# Nanobody substitutions against a Methylobacterium DUF6894 protein

The target is a DUF6894 domain-containing protein from Methylobacterium.

Target sequence: MPRFFIDTDDSAHVIIDEDGAEYRDLASAEDMAMRTLPEMAQSRHPARNWREISATVRDEAGVIRFRASLALTVERVRLDRNAPEKAAA

Starting nanobody, numbered sequentially along the chain: QVQLVESGGGLVQAGGTLKLSCAASGSVTFSYSAAWYRQAPGKQRELVASIVGDDDEYYADSVKGRFTISKDNAENTLYLRMNSLKPEDTAVYYCKAKQYRGGGLQSYWGQGTQVTVSS

The two are predicted to dock like this:
């Protein structure tokens, strides 16, 4: 079984997958990387106001084979200067 | 802190059967990715079997047809049934869980259980 490493970047920290894991194939590692993105987005980690998060699959040679990302786009609605400002999520 | 604990190892004659268990505690589960590894003296740790999700199972060629990985999500326990054991299967067996925590994919390892197969 091929071995892959899934690194994460949550806009504040890059965490290297030091152990890796064995997968049936690259597609299985890609699926794991994609499953990780929703968990990163929901985390109360210090980077919860992230703009882009990503998961990157590396092989044993250190070659990047796959990258998946989620991007947050924020649009601040203009408010009357006397109205209370709504908190962004 | 140890969050995975293996049990069920021991001394067995060649051709025998053992069932290993690995209990997870705290926030660690086997729902994401789980595996058994082994390490013989003087060798690198090697994958024995893995399960991704509930039904995506993999086995090393050296154990195919003899070993079966399974899990019980309700009991939060991972299993390895080892049949037709050979002296070459002598090793410390480790369970592993992999899940997202603390900003990244983290690996959790048990302390290991010794399996010794005598001729």
């Amino acid at each position: 079984m091929p071995r892959f490493f899934i690194d994460t970047d949550d806009s504040a920290h890059v965490i290297i997958d030091e152990d890796g894991a064995e997968y049936r194939d690259l597609a299985s590692a890609e699926d794991m990387a994609m499953r990780t993105l929703p968990e990163m987005a929901q985390s109360r980690h210090p980077a919860r106001n992230w703009r882009e998060i990503s998961a990157t699959v590396r092989d044993e040679a250190g070659v990047i084979r796959f990258r998946a990302s989620l991007a947050l786009t924020v649009e601040r609605v203009r408010l009357d200067r006397n109205a209370p400002e709504k908190a962004a999520a | 802190q140890v969050q995975l604990v293996e049990s069920g190892g021991g001394l067995v004659q060649a051709g025998g059967t053992l069932k290993l268990s690995c209990a997870a505690s705290g926030s660690v589960t086997f729902s994401y990715s789980a595996a058994w590894y082994r390490q013989a003296p003087g060798k690198q740790r090697e994958l024995v079997a893995s399960i991704v999700g509930d039904d995506d199972e993999y086995y090393a060629d050296s154990v195919k047809g003899r070993f079966t990985i399974s899990k019980d999500n309700a009991e939060n326990t991972l299993y390895l049934r080892m049949n037709s054991l050979k002296p070459e299967d002598t090793a410390v067996y480790y369970c592993k869980a992999k899940q997202y925590r603390g900003g990244g994919l983290q690996s959790y390892w048990g302390q290991g259980t010794q399996v010794t197969v005598s001729s």

All structures and binding outcomes described here were computed, and none was measured.

## V52P, L105I and S107K

In the starting design, the first parent, CDR2 residue V52 grazed the target's M32 and R35. In CDR3, L105 packed against target I6 and T36, and S107 hydrogen-bonded to target D19.

With all three replaced, the modelled interaction was far weaker, and no reliable pose emerged. Proline's rigidity, isoleucine's branching or lysine's length could each have disturbed the fit.

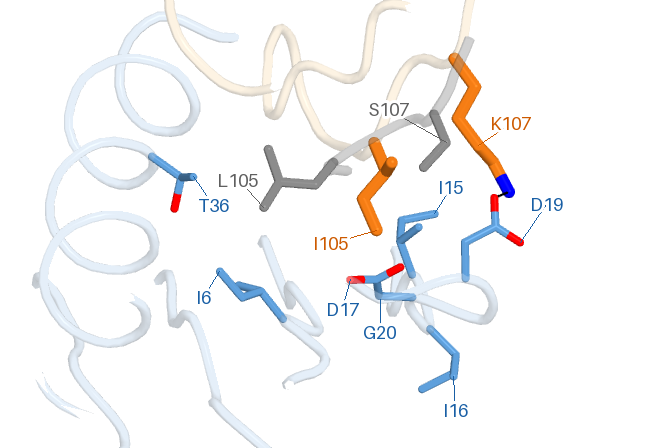
L105I and S107K near target I6, D19 and T36, with old side chains in gray, new ones in orange and target residues in blue. The close-ups each come from a single predicted structure, whose polar contacts are dashed; the discussion ignores those that don't recur across predictions.

## G104F

CDR3 residue G104 lay in light contact with the target's T8 and I15. Phenylalanine here weakened the modelled interaction sharply and left the binder's placement uncertain. The loop may lack room for a ring, or may need a backbone shape that glycine adopts easily.

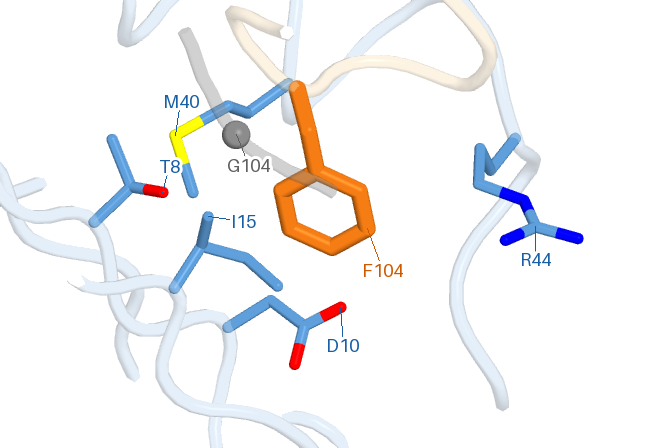
G104F with target T8, D10, I15 and M40.

## S33L

S33, in CDR1, rested against the target's M32. Changing it to leucine made the modelled interaction stronger, and this variant became the parent.

L33 reached target Y23 as well as M32, probably covering nonpolar surface that serine left exposed. Next door, the binder's Y32 exchanged its hydrogen bonds to target T36 for one to E39.

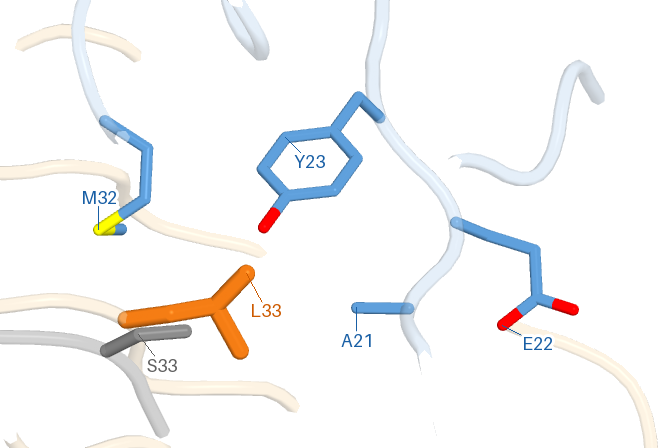
S33L beside target A21, Y23 and M32.

## L105N

The parent's L105 packed against target I6, M32 and T36. Asparagine in its place gave a much weaker modelled interaction.

N105 held no lasting contact, and the binder's L33 lost target M32. Although close to leucine in size, asparagine is polar and was probably a poor match for this largely nonpolar patch.

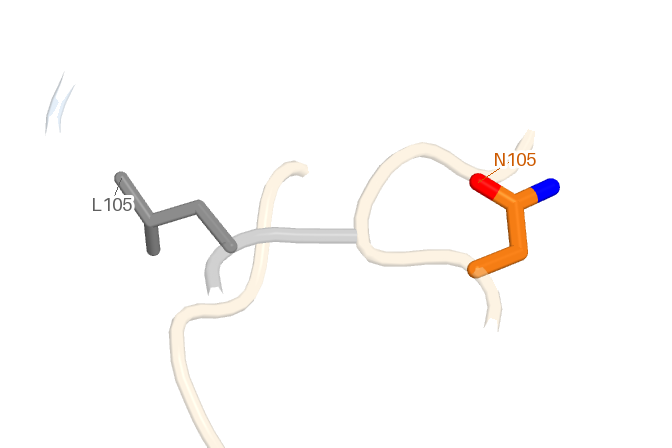
L105N, with the old binder overlaid on the new pose and no target residue near enough to draw.

## G103D

The backbone of CDR3 residue G103 hydrogen-bonded to the target's T8. The modelled interaction weakened when aspartate replaced it.

That bond disappeared, and D103 only brushed target I15. A side chain may have shifted the loop, and its negative charge may have been unwelcome near target D10.

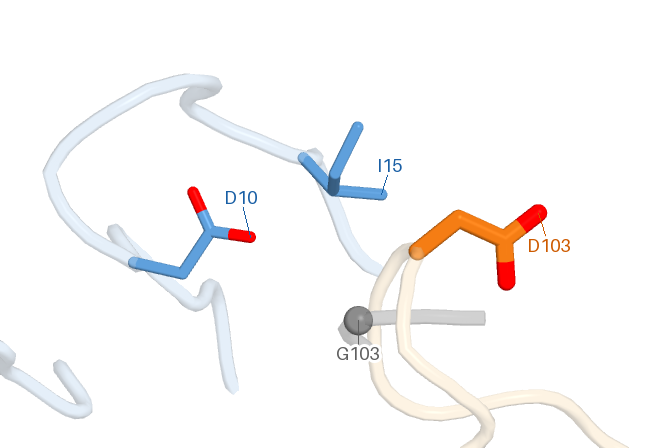
G103D near target D10 and I15.

## L105Y

This variant put tyrosine where the binder's L105 met target I6, M32 and T36. The result was a weaker modelled interaction.

Y105 kept those partners, added target T8, and hydrogen-bonded to T36 and the M32 backbone. In CDR1, however, Y32 lost target R35 and its bond to E39, while L33 lost target Y23. The larger ring may have gained its contacts at the expense of that loop's fit.

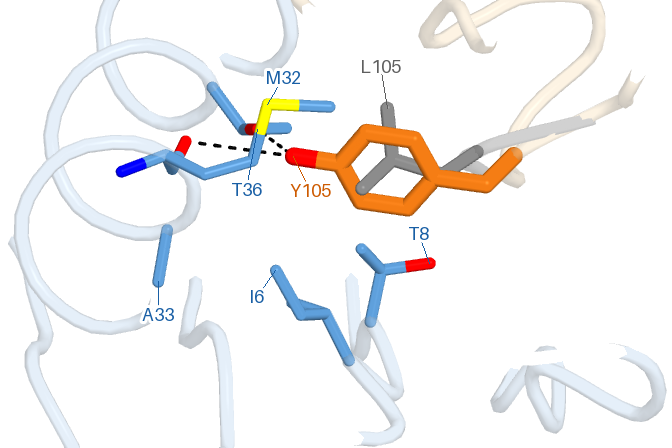
L105Y among target I6, T8, M32 and T36.

## Y32W

CDR1 residue Y32 lay on the target's helix, against M32, R35 and E39, and hydrogen-bonded to E39. Tryptophan strengthened the modelled interaction, so it was carried forward into a new parent.

W32 gave up that hydrogen bond but added packing on target T36, and the backbone of binder S31 gained a bond to target R35. Broad coverage of the helix seems to have mattered more than tyrosine's hydroxyl.

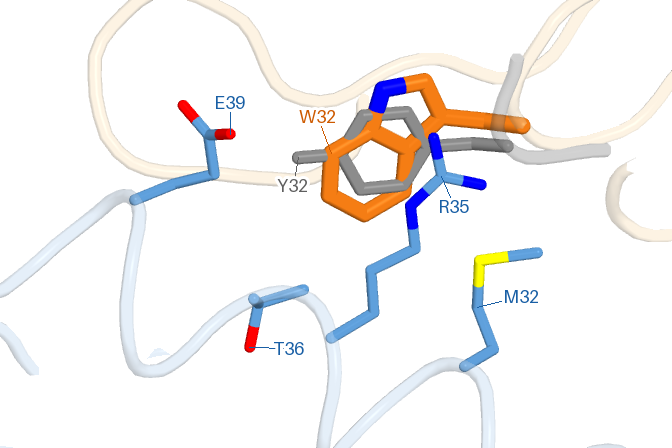
Y32W against target M32, R35, T36 and E39.

## V52A, G53D and Y100I

In CDR2, V52 lightly touched target Y23, S28 and M32, and G53 grazed target R35. CDR3 residue Y100 packed against target T36, E39 and M40. Together, the substitutions left the modelled interaction far weaker.

D53 formed a salt bridge with target R35, but A52 had no steady partner, I100 missed target M40, and the binder's L33 lost its packing on target Y23 and M32. The lost packing plausibly outweighed the new charge pair, though no one substitution could be blamed.

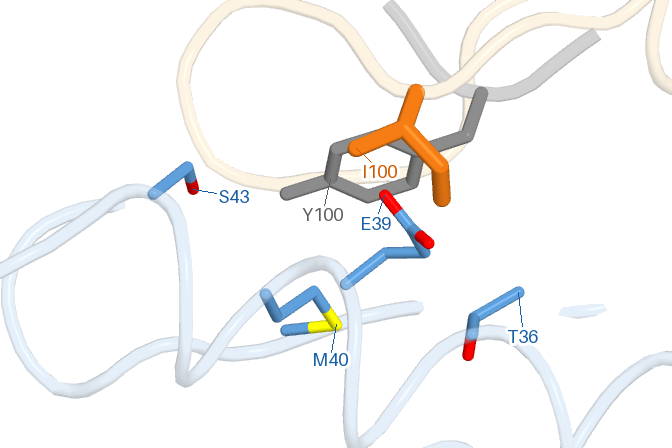
Y100I with target T36, E39, M40 and S43.

## G53E, Q99A and Q106R

The binder's G53 barely reached target R35. In CDR3, Q99 had no regular partner and Q106 brushed target I15. This combination produced a stronger modelled interaction, and all three substitutions passed into the next parent.

R106 packed against target I15, whereas E53 only skimmed target D31, M32 and R35, and A99 made no steady contact. The binder's S31 also gained a further hydrogen bond to target R35. Arginine's long side chain and positive charge may suit this acidic target, but this variant alone could not assign the credit.

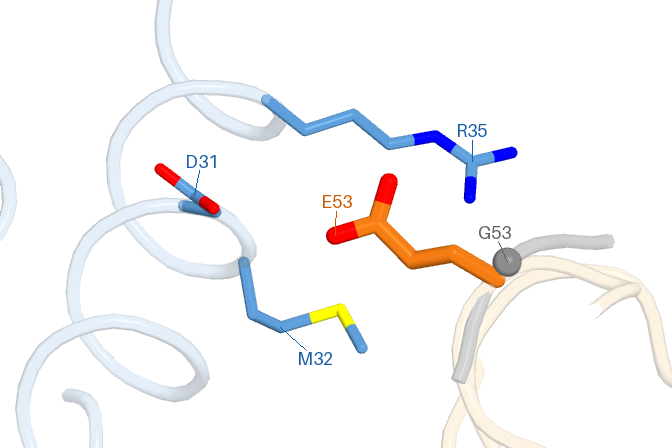
G53E near target D31, M32 and R35.

## W32Q

The parent's W32 spanned target M32, R35, T36 and E39. With glutamine there, the modelled interaction became much weaker.

Q32 retained only target M32, and neighboring S31 lost its bonds to target R35. A narrow polar side chain apparently could not replace the ring's broad face.

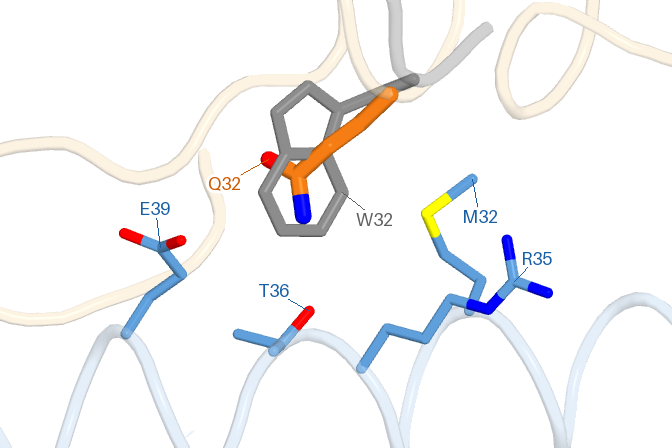
W32Q with target M32, R35, T36 and E39.

## W32F, L105T and R106H

Before these substitutions, binder W32 covered the target helix from M32 to E39, L105 packed on target I6 and M32, and R106 lay against target I15. The modelled interaction weakened greatly.

F32 lost target R35 and T36, T105 touched only T36, and H106 stayed on I15. Smaller side chains at 32 and 105 probably left the interface underfilled, though their effects could not be separated from the change at 106.

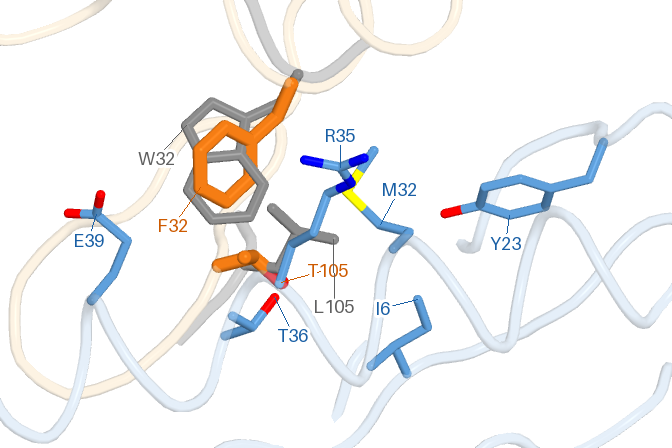
W32F and L105T with target I6, M32, R35, T36 and E39.

## E53G

This variant restored glycine in CDR2, where E53 had skimmed target D31, M32 and R35. The modelled interaction was essentially unchanged, and the parent kept E53.

G53 just grazed target R35. The glutamate thus appeared dispensable, pointing to Q106R, Q99A or both as the source of the earlier gain.

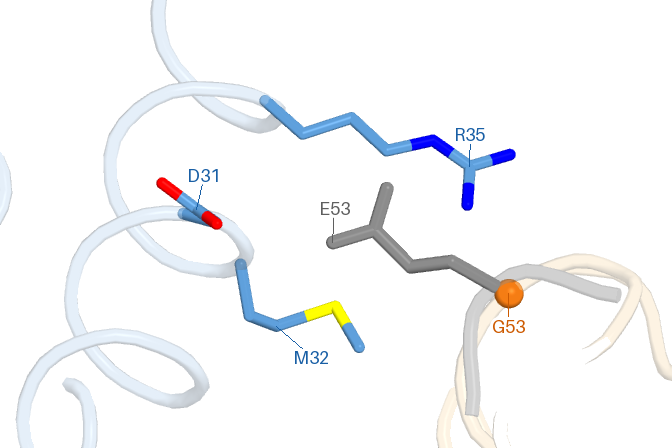
E53G beside target D31, M32 and R35.

## S50T, K98L and Y100F

CDR2 residue S50 barely touched the target's M1. In CDR3, K98 formed a salt bridge with target D17 and packed on G20 and A21, while Y100 lay on target T36, E39 and M40. The variant's modelled interaction was weaker than the parent's.

T50 and F100 kept their predecessors' contacts, but L98 only brushed target A21 and Y23. Losing the lysine's salt bridge and packing was the likeliest cause, although it was not tested alone here.

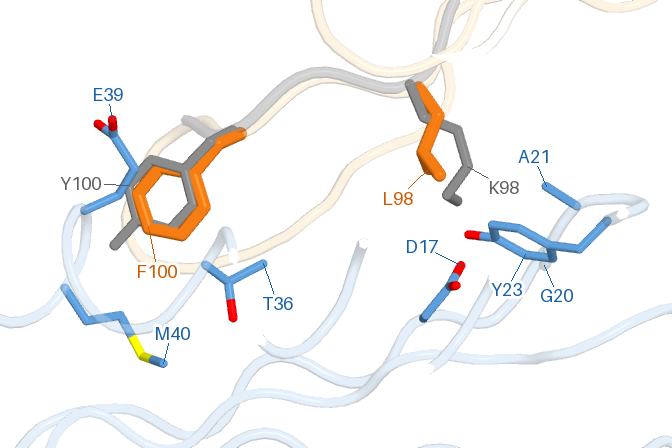
Y100F and K98L with target D17, G20, A21, T36, E39 and M40.

## K98W

Here the binder's K98, which paired with target D17 and lay along G20 and A21, was the only residue changed. Tryptophan made the modelled interaction far weaker.

W98 still packed against those residues but could not form the salt bridge, and binder L33 lost target A21. The site seems to need a positive charge on a slender side chain, which would also account for the result with leucine.

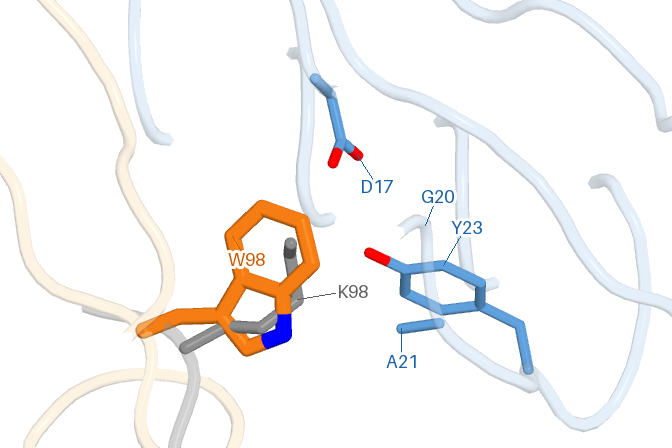
K98W beside target D17, G20, A21 and Y23.

## W32Y, K98T and Y100H

The binder's W32 and Y100 shared the target helix, covering M32, R35, T36, E39 and M40 between them, and K98 paired with target D17. A large weakening of the modelled interaction followed their replacement.

Y32 kept tryptophan's partners and hydrogen-bonded to target E39, but T98 lost the salt bridge and H100 lost target T36. Tyrosine had already fared worse than tryptophan at 32, so several costs may have added up.

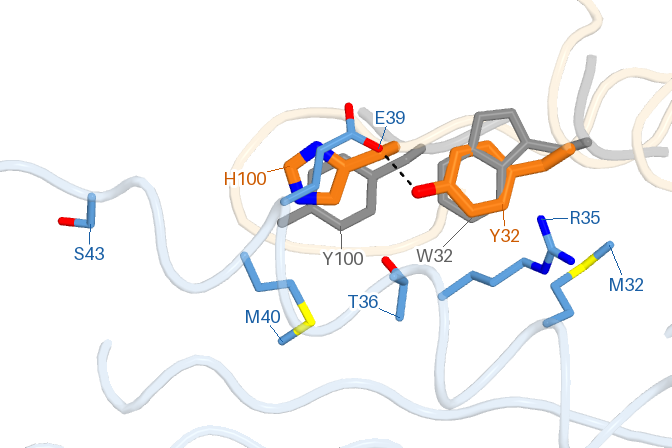
W32Y and Y100H along target M32, R35, T36, E39 and M40.

## Y100F

This substitution removed only the hydroxyl from binder Y100, which packed on target T36, E39 and M40. The modelled interaction stayed about level, and the parent was retained.

F100 made the same contacts, suggesting that the ring did the work. It also made Y100F an unlikely cause of the loss seen alongside S50T and K98L.

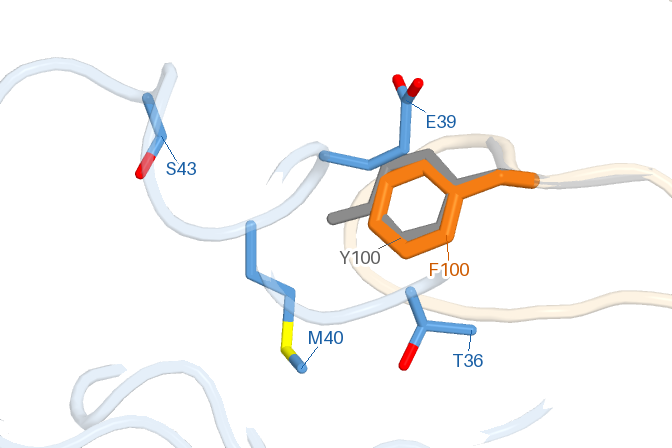
Y100F against target T36, E39, M40 and S43.

## S31T

CDR1 residue S31 hydrogen-bonded to target R35 through both backbone and side chain. Threonine made little difference to the modelled interaction and was not adopted.

T31 kept only the backbone bond, so the side-chain bond probably contributed little.

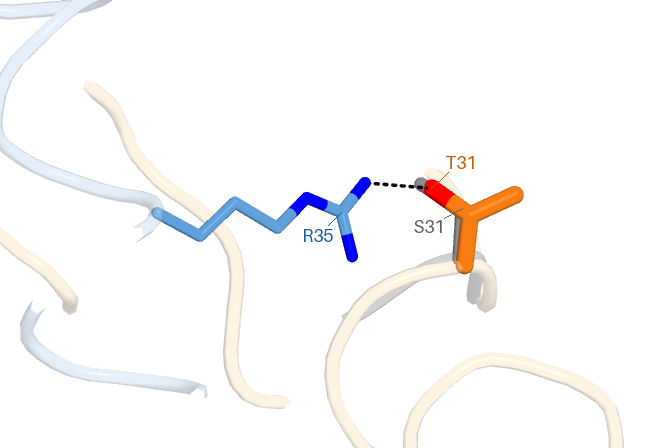
S31T next to target R35.

## G104L, R106L and S107P

In the parent's CDR3, G104 grazed target T8 and I15, R106 packed on I15, and S107 hydrogen-bonded to target D19. The modelled interaction was far weaker in this variant, which had no dependable pose.

No contacts were available to explain the loss. Bulk at 104 had been costly before, but removing arginine's charge or replacing serine with proline could also have contributed.

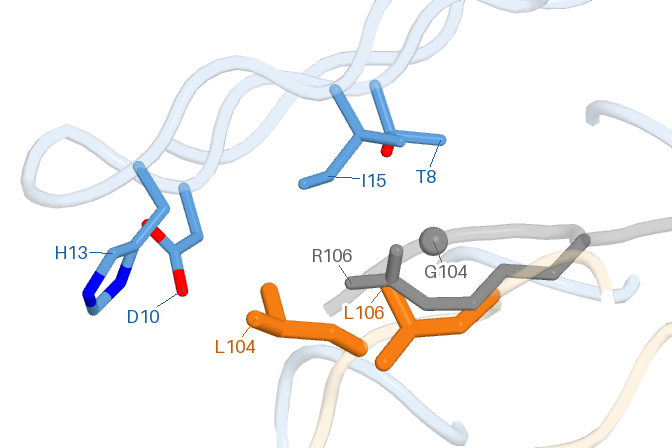
G104L and R106L near target T8, D10, H13 and I15.

## The resulting design

The best design carried Y32W, S33L, G53E, Q99A and Q106R. Its modelled interaction was far stronger than the starting design's, and its interface was predicted with confidence.

Final sequence: QVQLVESGGGLVQAGGTLKLSCAASGSVTFSWLAAWYRQAPGKQRELVASIVEDDDEYYADSVKGRFTISKDNAENTLYLRMNSLKPEDTAVYYCKAKAYRGGGLRSYWGQGTQVTVSS

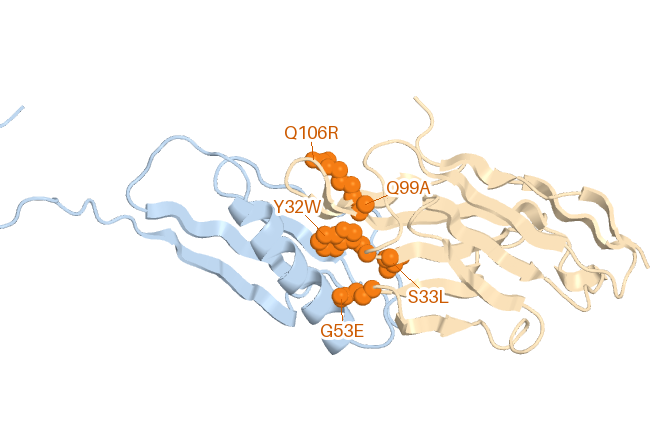
The whole final complex, with the target in pale blue, the binder in pale orange and side chains that differ from the start as orange spheres.

## What this target wants from a binder

The predictions favored aromatic coverage of the target helix from M32 to M40. Tryptophan did best at binder position 32, and tyrosine or phenylalanine served equally at 100. Leucine suited position 33, against target A21 and Y23, and position 105, against target I6 and M32, where both asparagine and tyrosine did worse.

Along the target's acidic loop, the predictions favored lysine at binder position 98, paired with D17. The best design also held target D19 through binder K96, S107 and W109, E22 through Y37 and L47, and R24 through D56 and E57. None of these was substituted alone, so their individual worth remained unknown. R106, on target I15, may have helped, while positions 31 and 53 tolerated the single substitutions tried.

The models argued against adding side chains at binder G103 and G104 near target T8, shrinking W32, or removing the charge at K98. Extra hydrogen bonds or a new salt bridge did not bring stronger predicted binding in the variants where CDR1 also lost its packing.